# Mutating a minibinder against a BrnT family toxin

The target is a BrnT family toxin from Pseudomonadota, possibly just one domain of it.

Target sequence: MEIDYDPAKNAKNLRERGLSFDSVVDFDFSTAMFVIDTRREYGEVRWRALGQLHGRLHALVFTQTPVGVRVISFRKANRREVQRYEQATQP

Starting minibinder sequence: NSRRTLRELLQLILYFSTTGDAAYARDRVREVIERMEREGEKDESVKGQGRRLYERLSRAAAAQAQ

The predicted pose of the binder on its target:
Amino acid sequence: MEIDYDPAKNAKNLRERGLSFDSVVDFDFSTAMFVIDTRREYGEVRWRALGQLHGRLHALVFTQTPVGVRVISFRKANRREVQRYEQATQP
Amino acid sequence: NSRRTLRELLQLILYFSTTGDAAYARDRVREVIERMEREGEKDESVKGQGRRLYERLSRAAAAQAQ
């Protein structure tokens, strides 16, 4: 799976959050919680995912590509998102 | 190869996320795991994601059958 993105957005994210979009290669999609992002009409399906990266929950916005994903946004999850994830994934 | 397999697993979890059809997705993930075993997949990350997804979908399918 290949990780694509706007290099300028990645540089900003790395500068402001210390988090490279390349790290999405280690994001655990298998246990993530997904919703389709309907906040705007994008001309393509955008997904919002809450999932684990190195033991910490993160929020990822992406689109699918033929060879992987294109990252739109990537950051640590906030407390409300953590609570929502835990409620959705409890036994 | 490992990149193709990760794309297939992503497609299946997105299918489950939109349809709620856990049993279908579980069975498709089982087929992917069996293929990885036949082909001798060495990437532990992709094998782990397949296993975790199978376990998640199996639990969801069991809950839906209740």

The structures and the changes in binding all come from a computational model, and none is measured.

1. Does Arg56→Met, in the binder's third helix, do anything to binding at all? Yes, it is predicted to weaken it greatly. Arg56 hydrogen-bonds to the backbone of the target's Ser30 and Ala32 and rests against Thr31. With methionine, the model finds no reliable placement for the binder. Methionine is long and flexible, but its side chain cannot donate hydrogen bonds, which probably explains the loss. The starting design remains the incumbent, the best design so far.

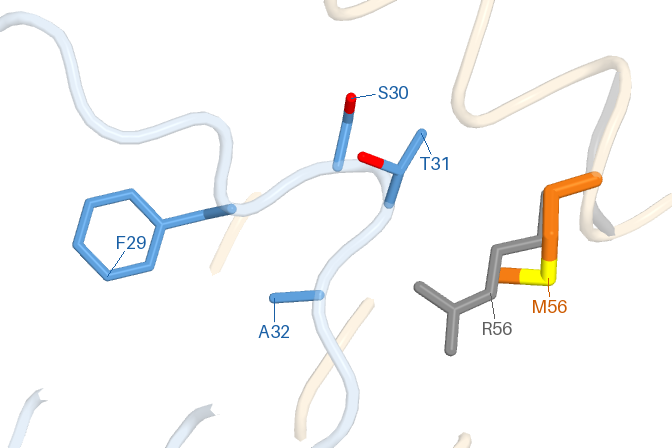
Arg56→Met, overlaid on the earlier pose, with the old side chain in gray, the new one in orange and target residues Phe29 to Ala32 in blue. In every panel, a dashed line is a polar contact in that particular model; the text goes by what most predictions agree on, which may be fewer bonds.

2. How would you characterise the impact of Arg7→Lys, in the binder's first helix, on the bound state? Its predicted stability is about the same. Arg7 hydrogen-bonds to the backbone of the target's Pro66 and lies against Val67 and Gly68. Lysine gives up that packing but keeps the bond and the positive charge, which seem enough to match arginine. The mutation is not carried forward.

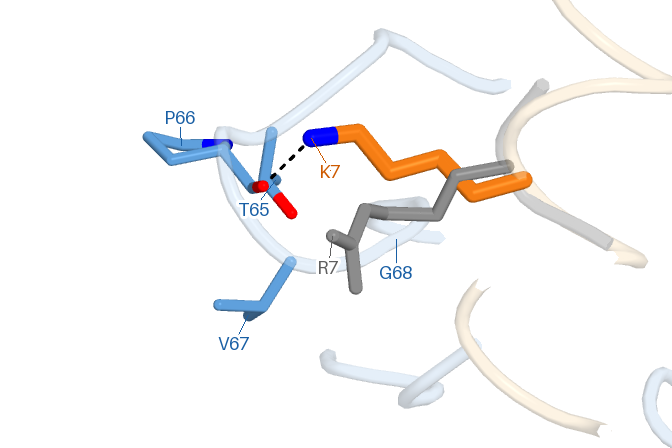
Arg7→Lys beside the target's Thr65, Pro66, Val67 and Gly68.

3. Is the variant with Leu10→Lys and Leu14→Pro a better binder than the incumbent? No, it is predicted to be a far poorer one. Both leucines sit on the first helix: Leu10 meets the target's Phe29, Phe34 and Phe62, and Leu14 meets Phe34, Trp47 and Gln64. The variant has no dependable docked position. Lysine brings charge to an aromatic patch and proline tends to break helices, so either could be responsible.

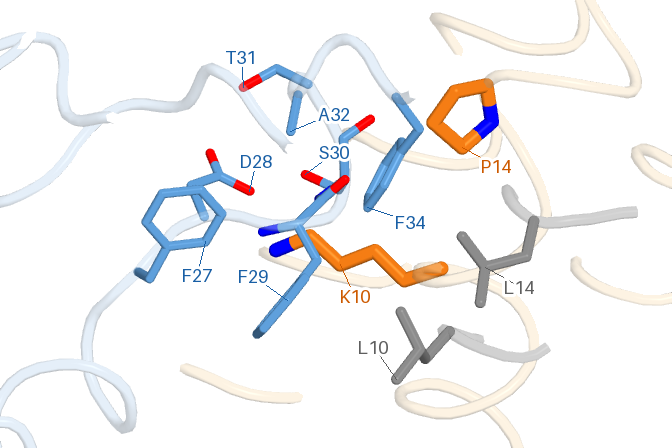
Leu10→Lys and Leu14→Pro, overlaid on the earlier pose, with target residues including Phe27, Phe29 and Phe34.

4. Does pairing Leu53→Phe with Arg56→Ala improve binding, or is it a liability? It is a severe liability in the model. Leu53, on the third helix, only grazes the target's Ser30, while Arg56 bonds to the backbone of Ser30 and Ala32. After the mutations, the binder's placement is uncertain. Alanine cannot make those bonds, and phenylalanine may crowd the target's loop, but their effects cannot be separated here.

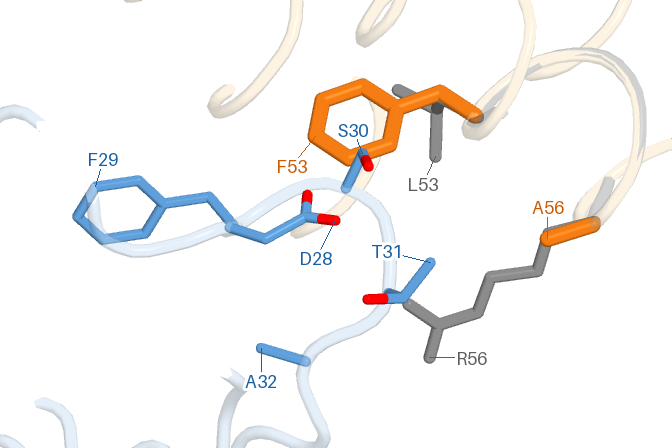
Leu53→Phe and Arg56→Ala, overlaid on the earlier pose, beside target residues Asp28 to Ala32.

5. Is the Gln49→Leu variant better, worse or the same as the incumbent for binding the target? Much worse, by prediction. Gln49, on the third helix, leans on the target's Ser30, and no convincing complex forms with leucine. A polar amide may suit this loop better than a hydrocarbon does, although that modest contact hardly explains so large a drop.

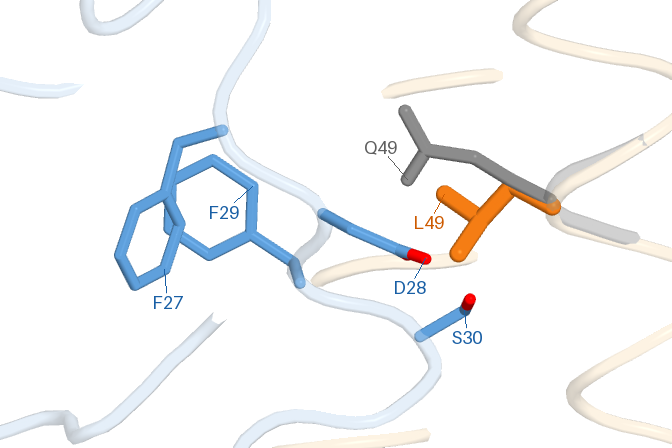
Gln49→Leu, overlaid on the earlier pose, near the target's Phe27, Asp28, Phe29 and Ser30.

6. Is Leu14→Phe deleterious to binding of the target? Yes, it is predicted to be highly deleterious. The binder's Leu14 fits against Phe34, Trp47 and Gln64 on the target's strands, whereas the phenylalanine variant cannot be placed with confidence. An aromatic ring might look like a natural partner for these residues, but it is bulkier and flatter than leucine. Shape probably matters here as well as hydrophobicity.

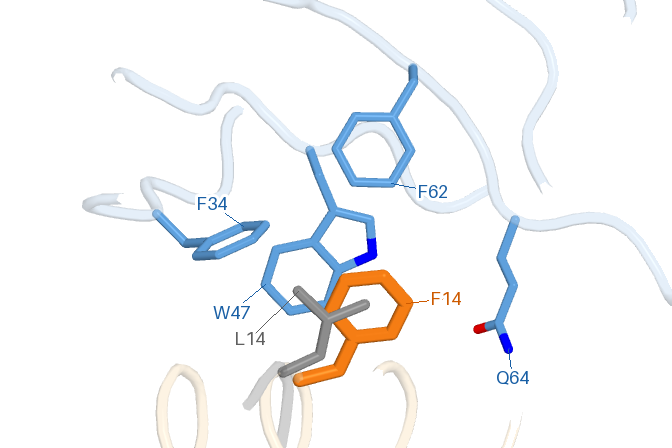
Leu14→Phe among the target's Phe34, Trp47, Phe62 and Gln64.

7. Does Leu10→Lys on its own do anything to binding? Yes, it sharply weakens predicted binding. The leucine's contacts with the target's Phe29, Phe34 and Phe62 give way to an unresolved interface, this time with no proline involved. The likely reason is that lysine would have to shed water to sit among these rings, with no opposite charge to compensate.

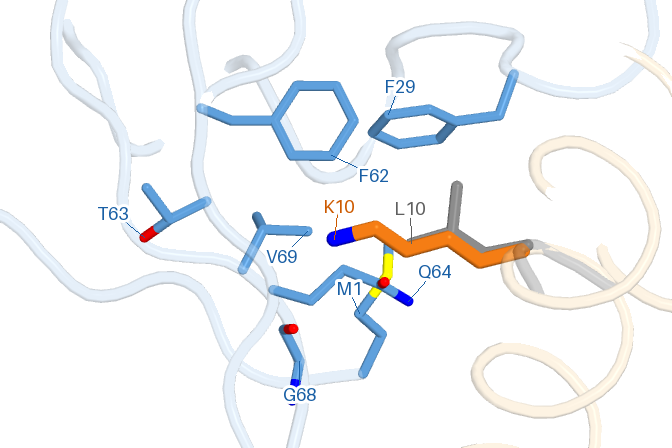
Leu10→Lys, overlaid on the earlier pose, with target residues including Phe29, Phe62 and Val69.

8. What do Arg3→Met and Leu14→Phe together do to the bound state? The modelled bound state is strongly destabilised. Arg3, near the start of the first helix, touches the target's Met1 and forms a salt bridge with Glu2, which methionine cannot do. Leu14 normally lies against the target's Phe34, Trp47 and Gln64, but this variant has no trustworthy pose. Since Leu14→Phe is very damaging alone, the result says little about position 3.

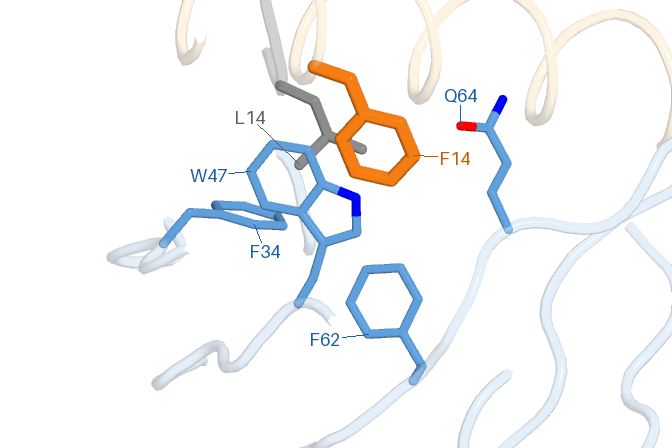
Leu14→Phe with the target's Phe34, Trp47, Phe62 and Gln64 around it.

9. Would a version carrying Leu10→Ile and Arg56→Gln bind better than the incumbent? No, it is expected to bind far more poorly. The incumbent sets Leu10 among the target's phenylalanines and Arg56 against the backbone of Ser30 and Ala32, while the variant settles into no clear arrangement. Isoleucine branches closer to the backbone than leucine, and glutamine is shorter than arginine, so both sites may be disturbed.

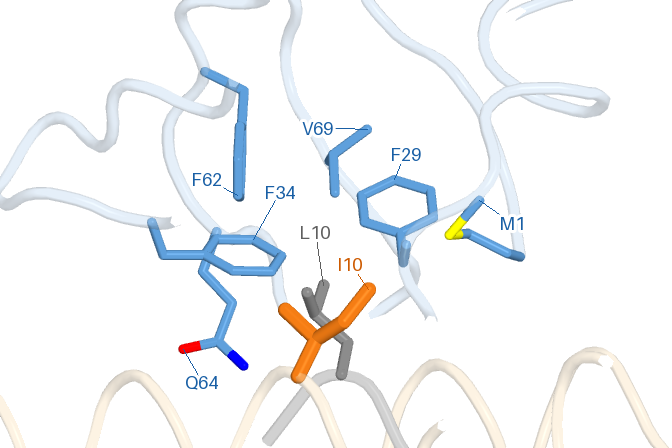
Leu10→Ile with target residues including Phe29, Phe34 and Phe62.

10. Does Arg56→Gln alone improve binding, or is it a liability? It is a predicted liability, though a less drastic one than the preceding pair. Arginine's bonds to the target's Ser30 and Ala32 give way to another uncertain pose. Glutamine can donate hydrogen bonds, so arginine's reach or charge probably matters too. The comparison also suggests that Leu10→Ile adds to the damage in the pair.

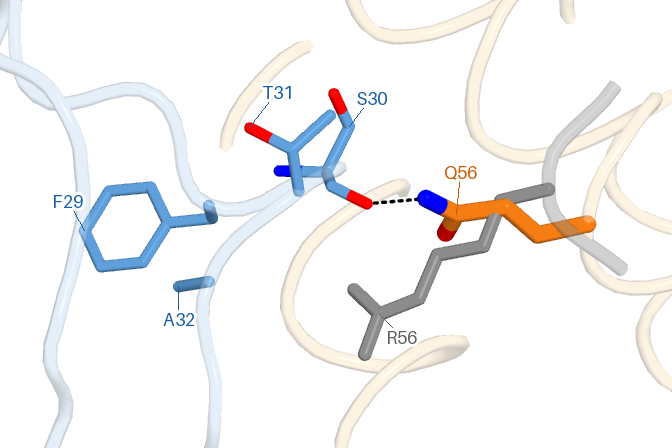
Arg56→Gln beside the target's Phe29, Ser30, Thr31 and Ala32.

11. Does Arg52→Gln leave binding better, worse or the same? Far worse, according to the model. Arg52, one helical turn from Arg56, forms a salt bridge with the target's Asp28 and presses on Thr31. With glutamine, the binder has no secure position. A neutral amide cannot replace an ion pair, which points to a need for positive charge opposite Asp28.

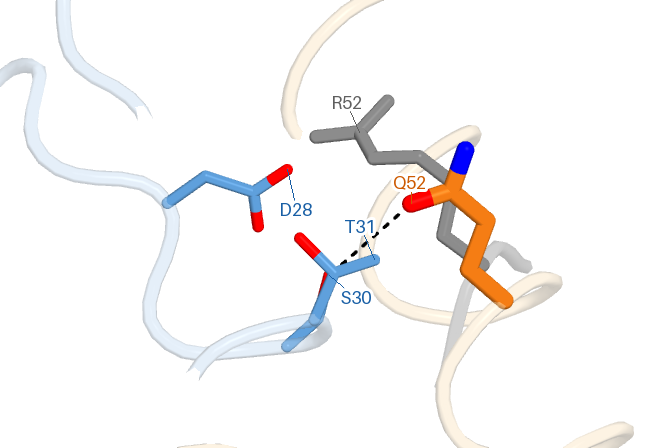
Arg52→Gln near the target's Asp28, Ser30 and Thr31.

12. Is Leu10→Gly deleterious to binding? Yes, the predicted harm is large. Glycine leaves no side chain to meet the target's Phe29, Phe34 and Phe62, and the model cannot settle on a complex. No charge is introduced this time, so lost packing is a plausible cause, perhaps compounded by glycine's tendency to loosen a helix.

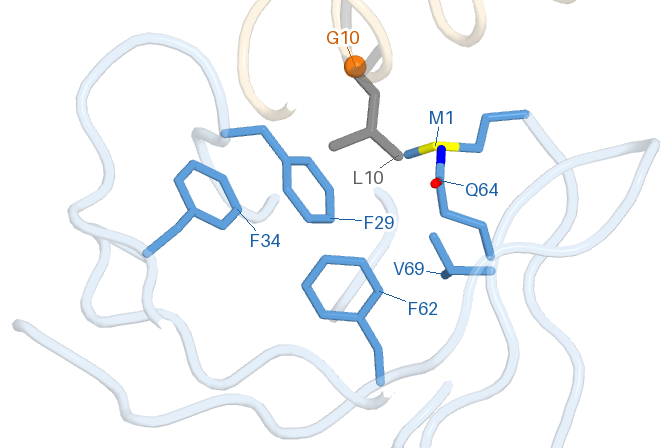
Leu10→Gly, overlaid on the earlier pose, with target residues including Phe29, Phe34 and Phe62.

13. Do Gln11→Glu and Ser17→Thr, both in the first helix, do anything to binding? Yes, together they are predicted to strengthen it. Glu11 only skims the target's Gln64, as Gln11 does. Ser17 makes marginal contact with the target's Phe34, whereas Thr17 sits against both Phe34 and Trp47. Threonine's extra methyl group plausibly extends the hydrophobic contact, but neither mutation is tested alone, so the credit belongs to the pair. This variant becomes the incumbent.

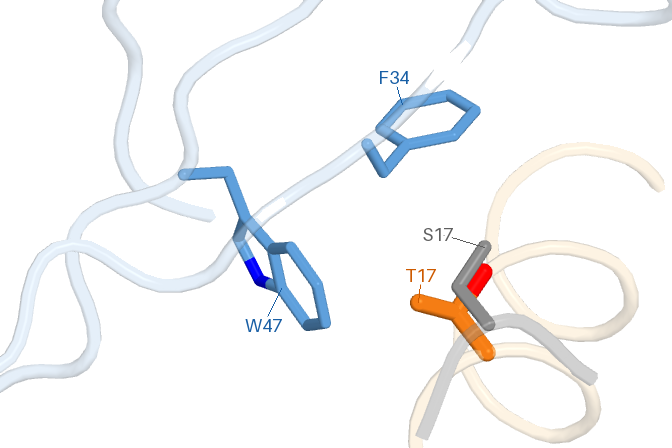
Ser17→Thr beside the target's Phe34 and Trp47.

14. How does Leu10→Arg affect the bound state of this new incumbent? It is greatly destabilised in the prediction. Leucine's place among the target's phenylalanines is lost, with no credible pose to replace it. Arginine can stack on aromatic rings in some proteins, but here it fares as poorly as lysine and glycine. Together these variants suggest a site that needs a well-fitting nonpolar side chain.

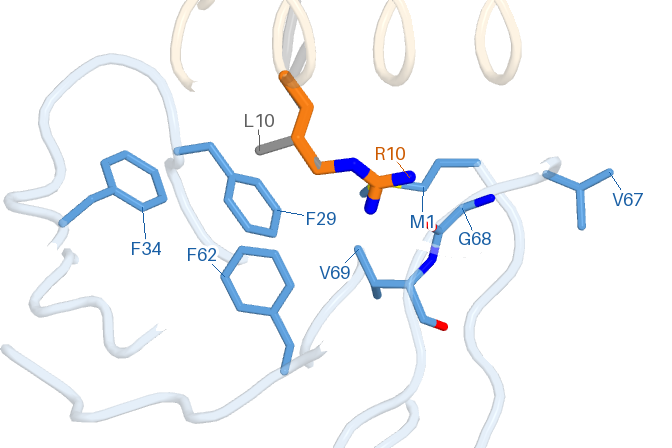
Leu10→Arg, overlaid on the earlier pose, with target residues including Met1, Phe29, Phe34 and Phe62.

15. Is the Gly48→Ser version a better binder than the incumbent? No, it is computed to be much poorer. Gly48, in the third helix, makes no consistent contact with the target, yet serine leaves the docking in doubt. The contacts do not explain this. One possibility is that even a small side chain disturbs how the binder's own helices fit together.

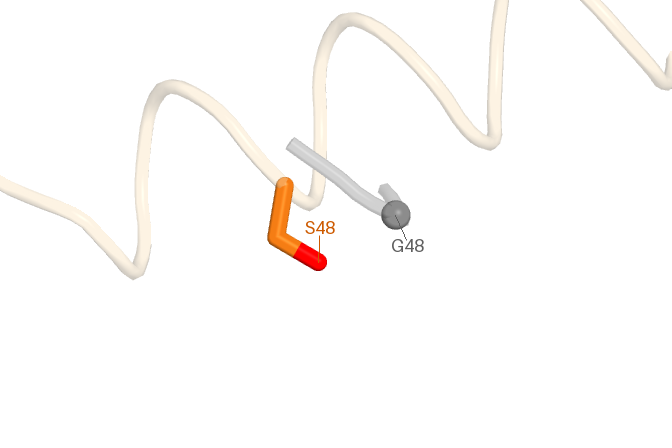
Gly48→Ser, with no target residue close enough to be drawn.

16. Does Arg7→His improve binding, or is it a liability? It improves predicted binding. In the current incumbent, Arg7 only rests against the target's Val67. His7 nestles against Met1, Val67 and Gly68 and hydrogen-bonds to the backbone of Gly68. The binder's Glu11 also gains a hydrogen bond to the target's Gln64. A compact polar ring may fit this loop more closely than the long chains of arginine or lysine. His7 joins Glu11 and Thr17 in the incumbent.

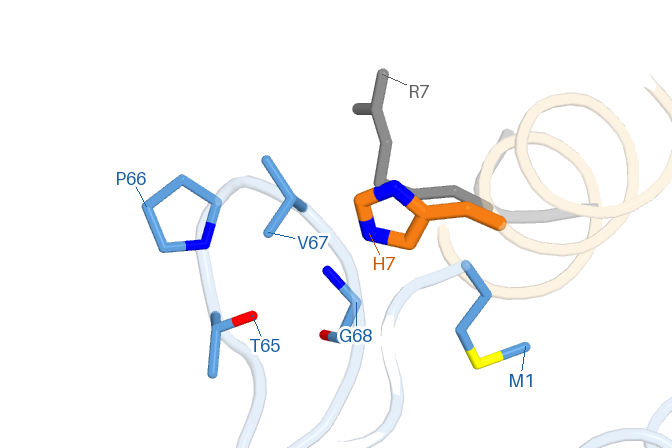
Arg7→His with the target's Met1, Thr65, Pro66, Val67 and Gly68.

17. On this updated background, is Arg56→Gln better, worse or the same for binding? The prediction is much worse. Arg56 still bonds to the backbone of the target's Ser30 and Ala32, and glutamine again yields no well-defined complex. The gains along the first helix apparently cannot make up for losing this anchor on the third, so arginine stays.

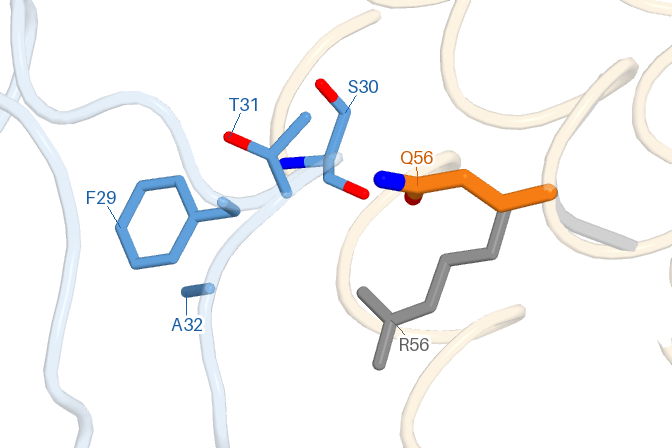
Arg56→Gln, overlaid on the earlier pose, beside target residues Phe29 to Ala32.

18. Is Ser45→Arg deleterious to binding of the target? No, it is predicted to be advantageous. Ser45, on the third helix, has no lasting contact with the target, while Arg45 reaches its Asp26 to form a salt bridge. The binder's Gln49 loses a hydrogen bond to the backbone of the target's Phe29, but the new ion pair seems to outweigh that cost. The mutation is kept.

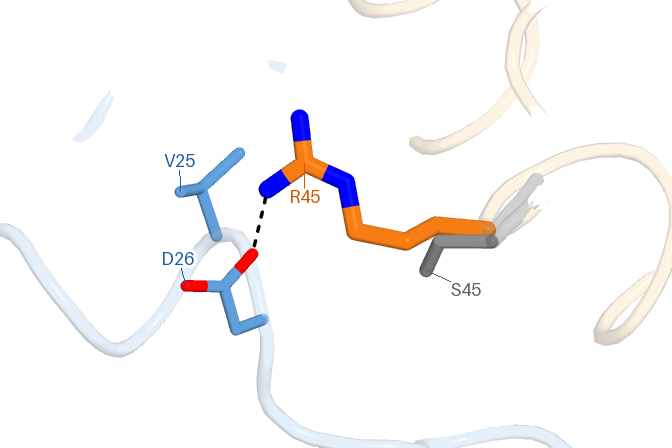
Ser45→Arg near the target's Val25 and Asp26.

The best design overall carries Arg7→His, Gln11→Glu, Ser17→Thr and Ser45→Arg. It is predicted to bind far better than the starting design, and its interface is modelled with confidence.

Final sequence: NSRRTLHELLELILYFTTTGDAAYARDRVREVIERMEREGEKDERVKGQGRRLYERLSRAAAAQAQ

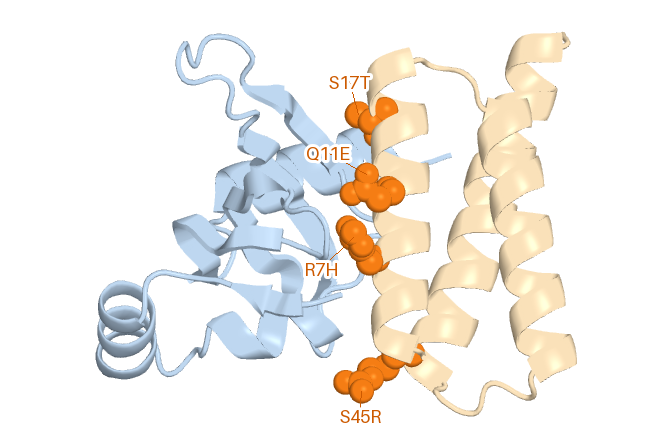
The whole final complex, with the target in pale blue, the binder in pale orange and the side chains that differ from the start as orange spheres.

The predictions favor a binder whose first helix covers the target's aromatic patch with closely fitting side chains. Leu10 meets the target's Phe29 and Phe62, and Leu14 meets Phe34, Trp47, Phe62 and Gln64, with the binder's Ile13, Thr17 and Thr18 extending the cover. Thr17 is favored jointly with Glu11, which ends up hydrogen-bonded to the target's Gln64. At position 7, histidine is preferred, apparently because it combines packing with a bond to the backbone of the target's Gly68.

On the third helix, the predictions favor long polar and positive side chains. The binder's Arg45 and Arg52 pair with the target's Asp26 and Asp28, respectively. Its Gln49 bonds to the target's backbone at Phe27, and its Arg56 does so at Ser30 and Ala32.

The predictions disfavor a positive charge or glycine at binder position 10, phenylalanine at 14, leucine at 49, and the neutral replacements tried for Arg52 and Arg56. They also favor keeping Gly48, a reminder that a residue can matter without steadily touching the target.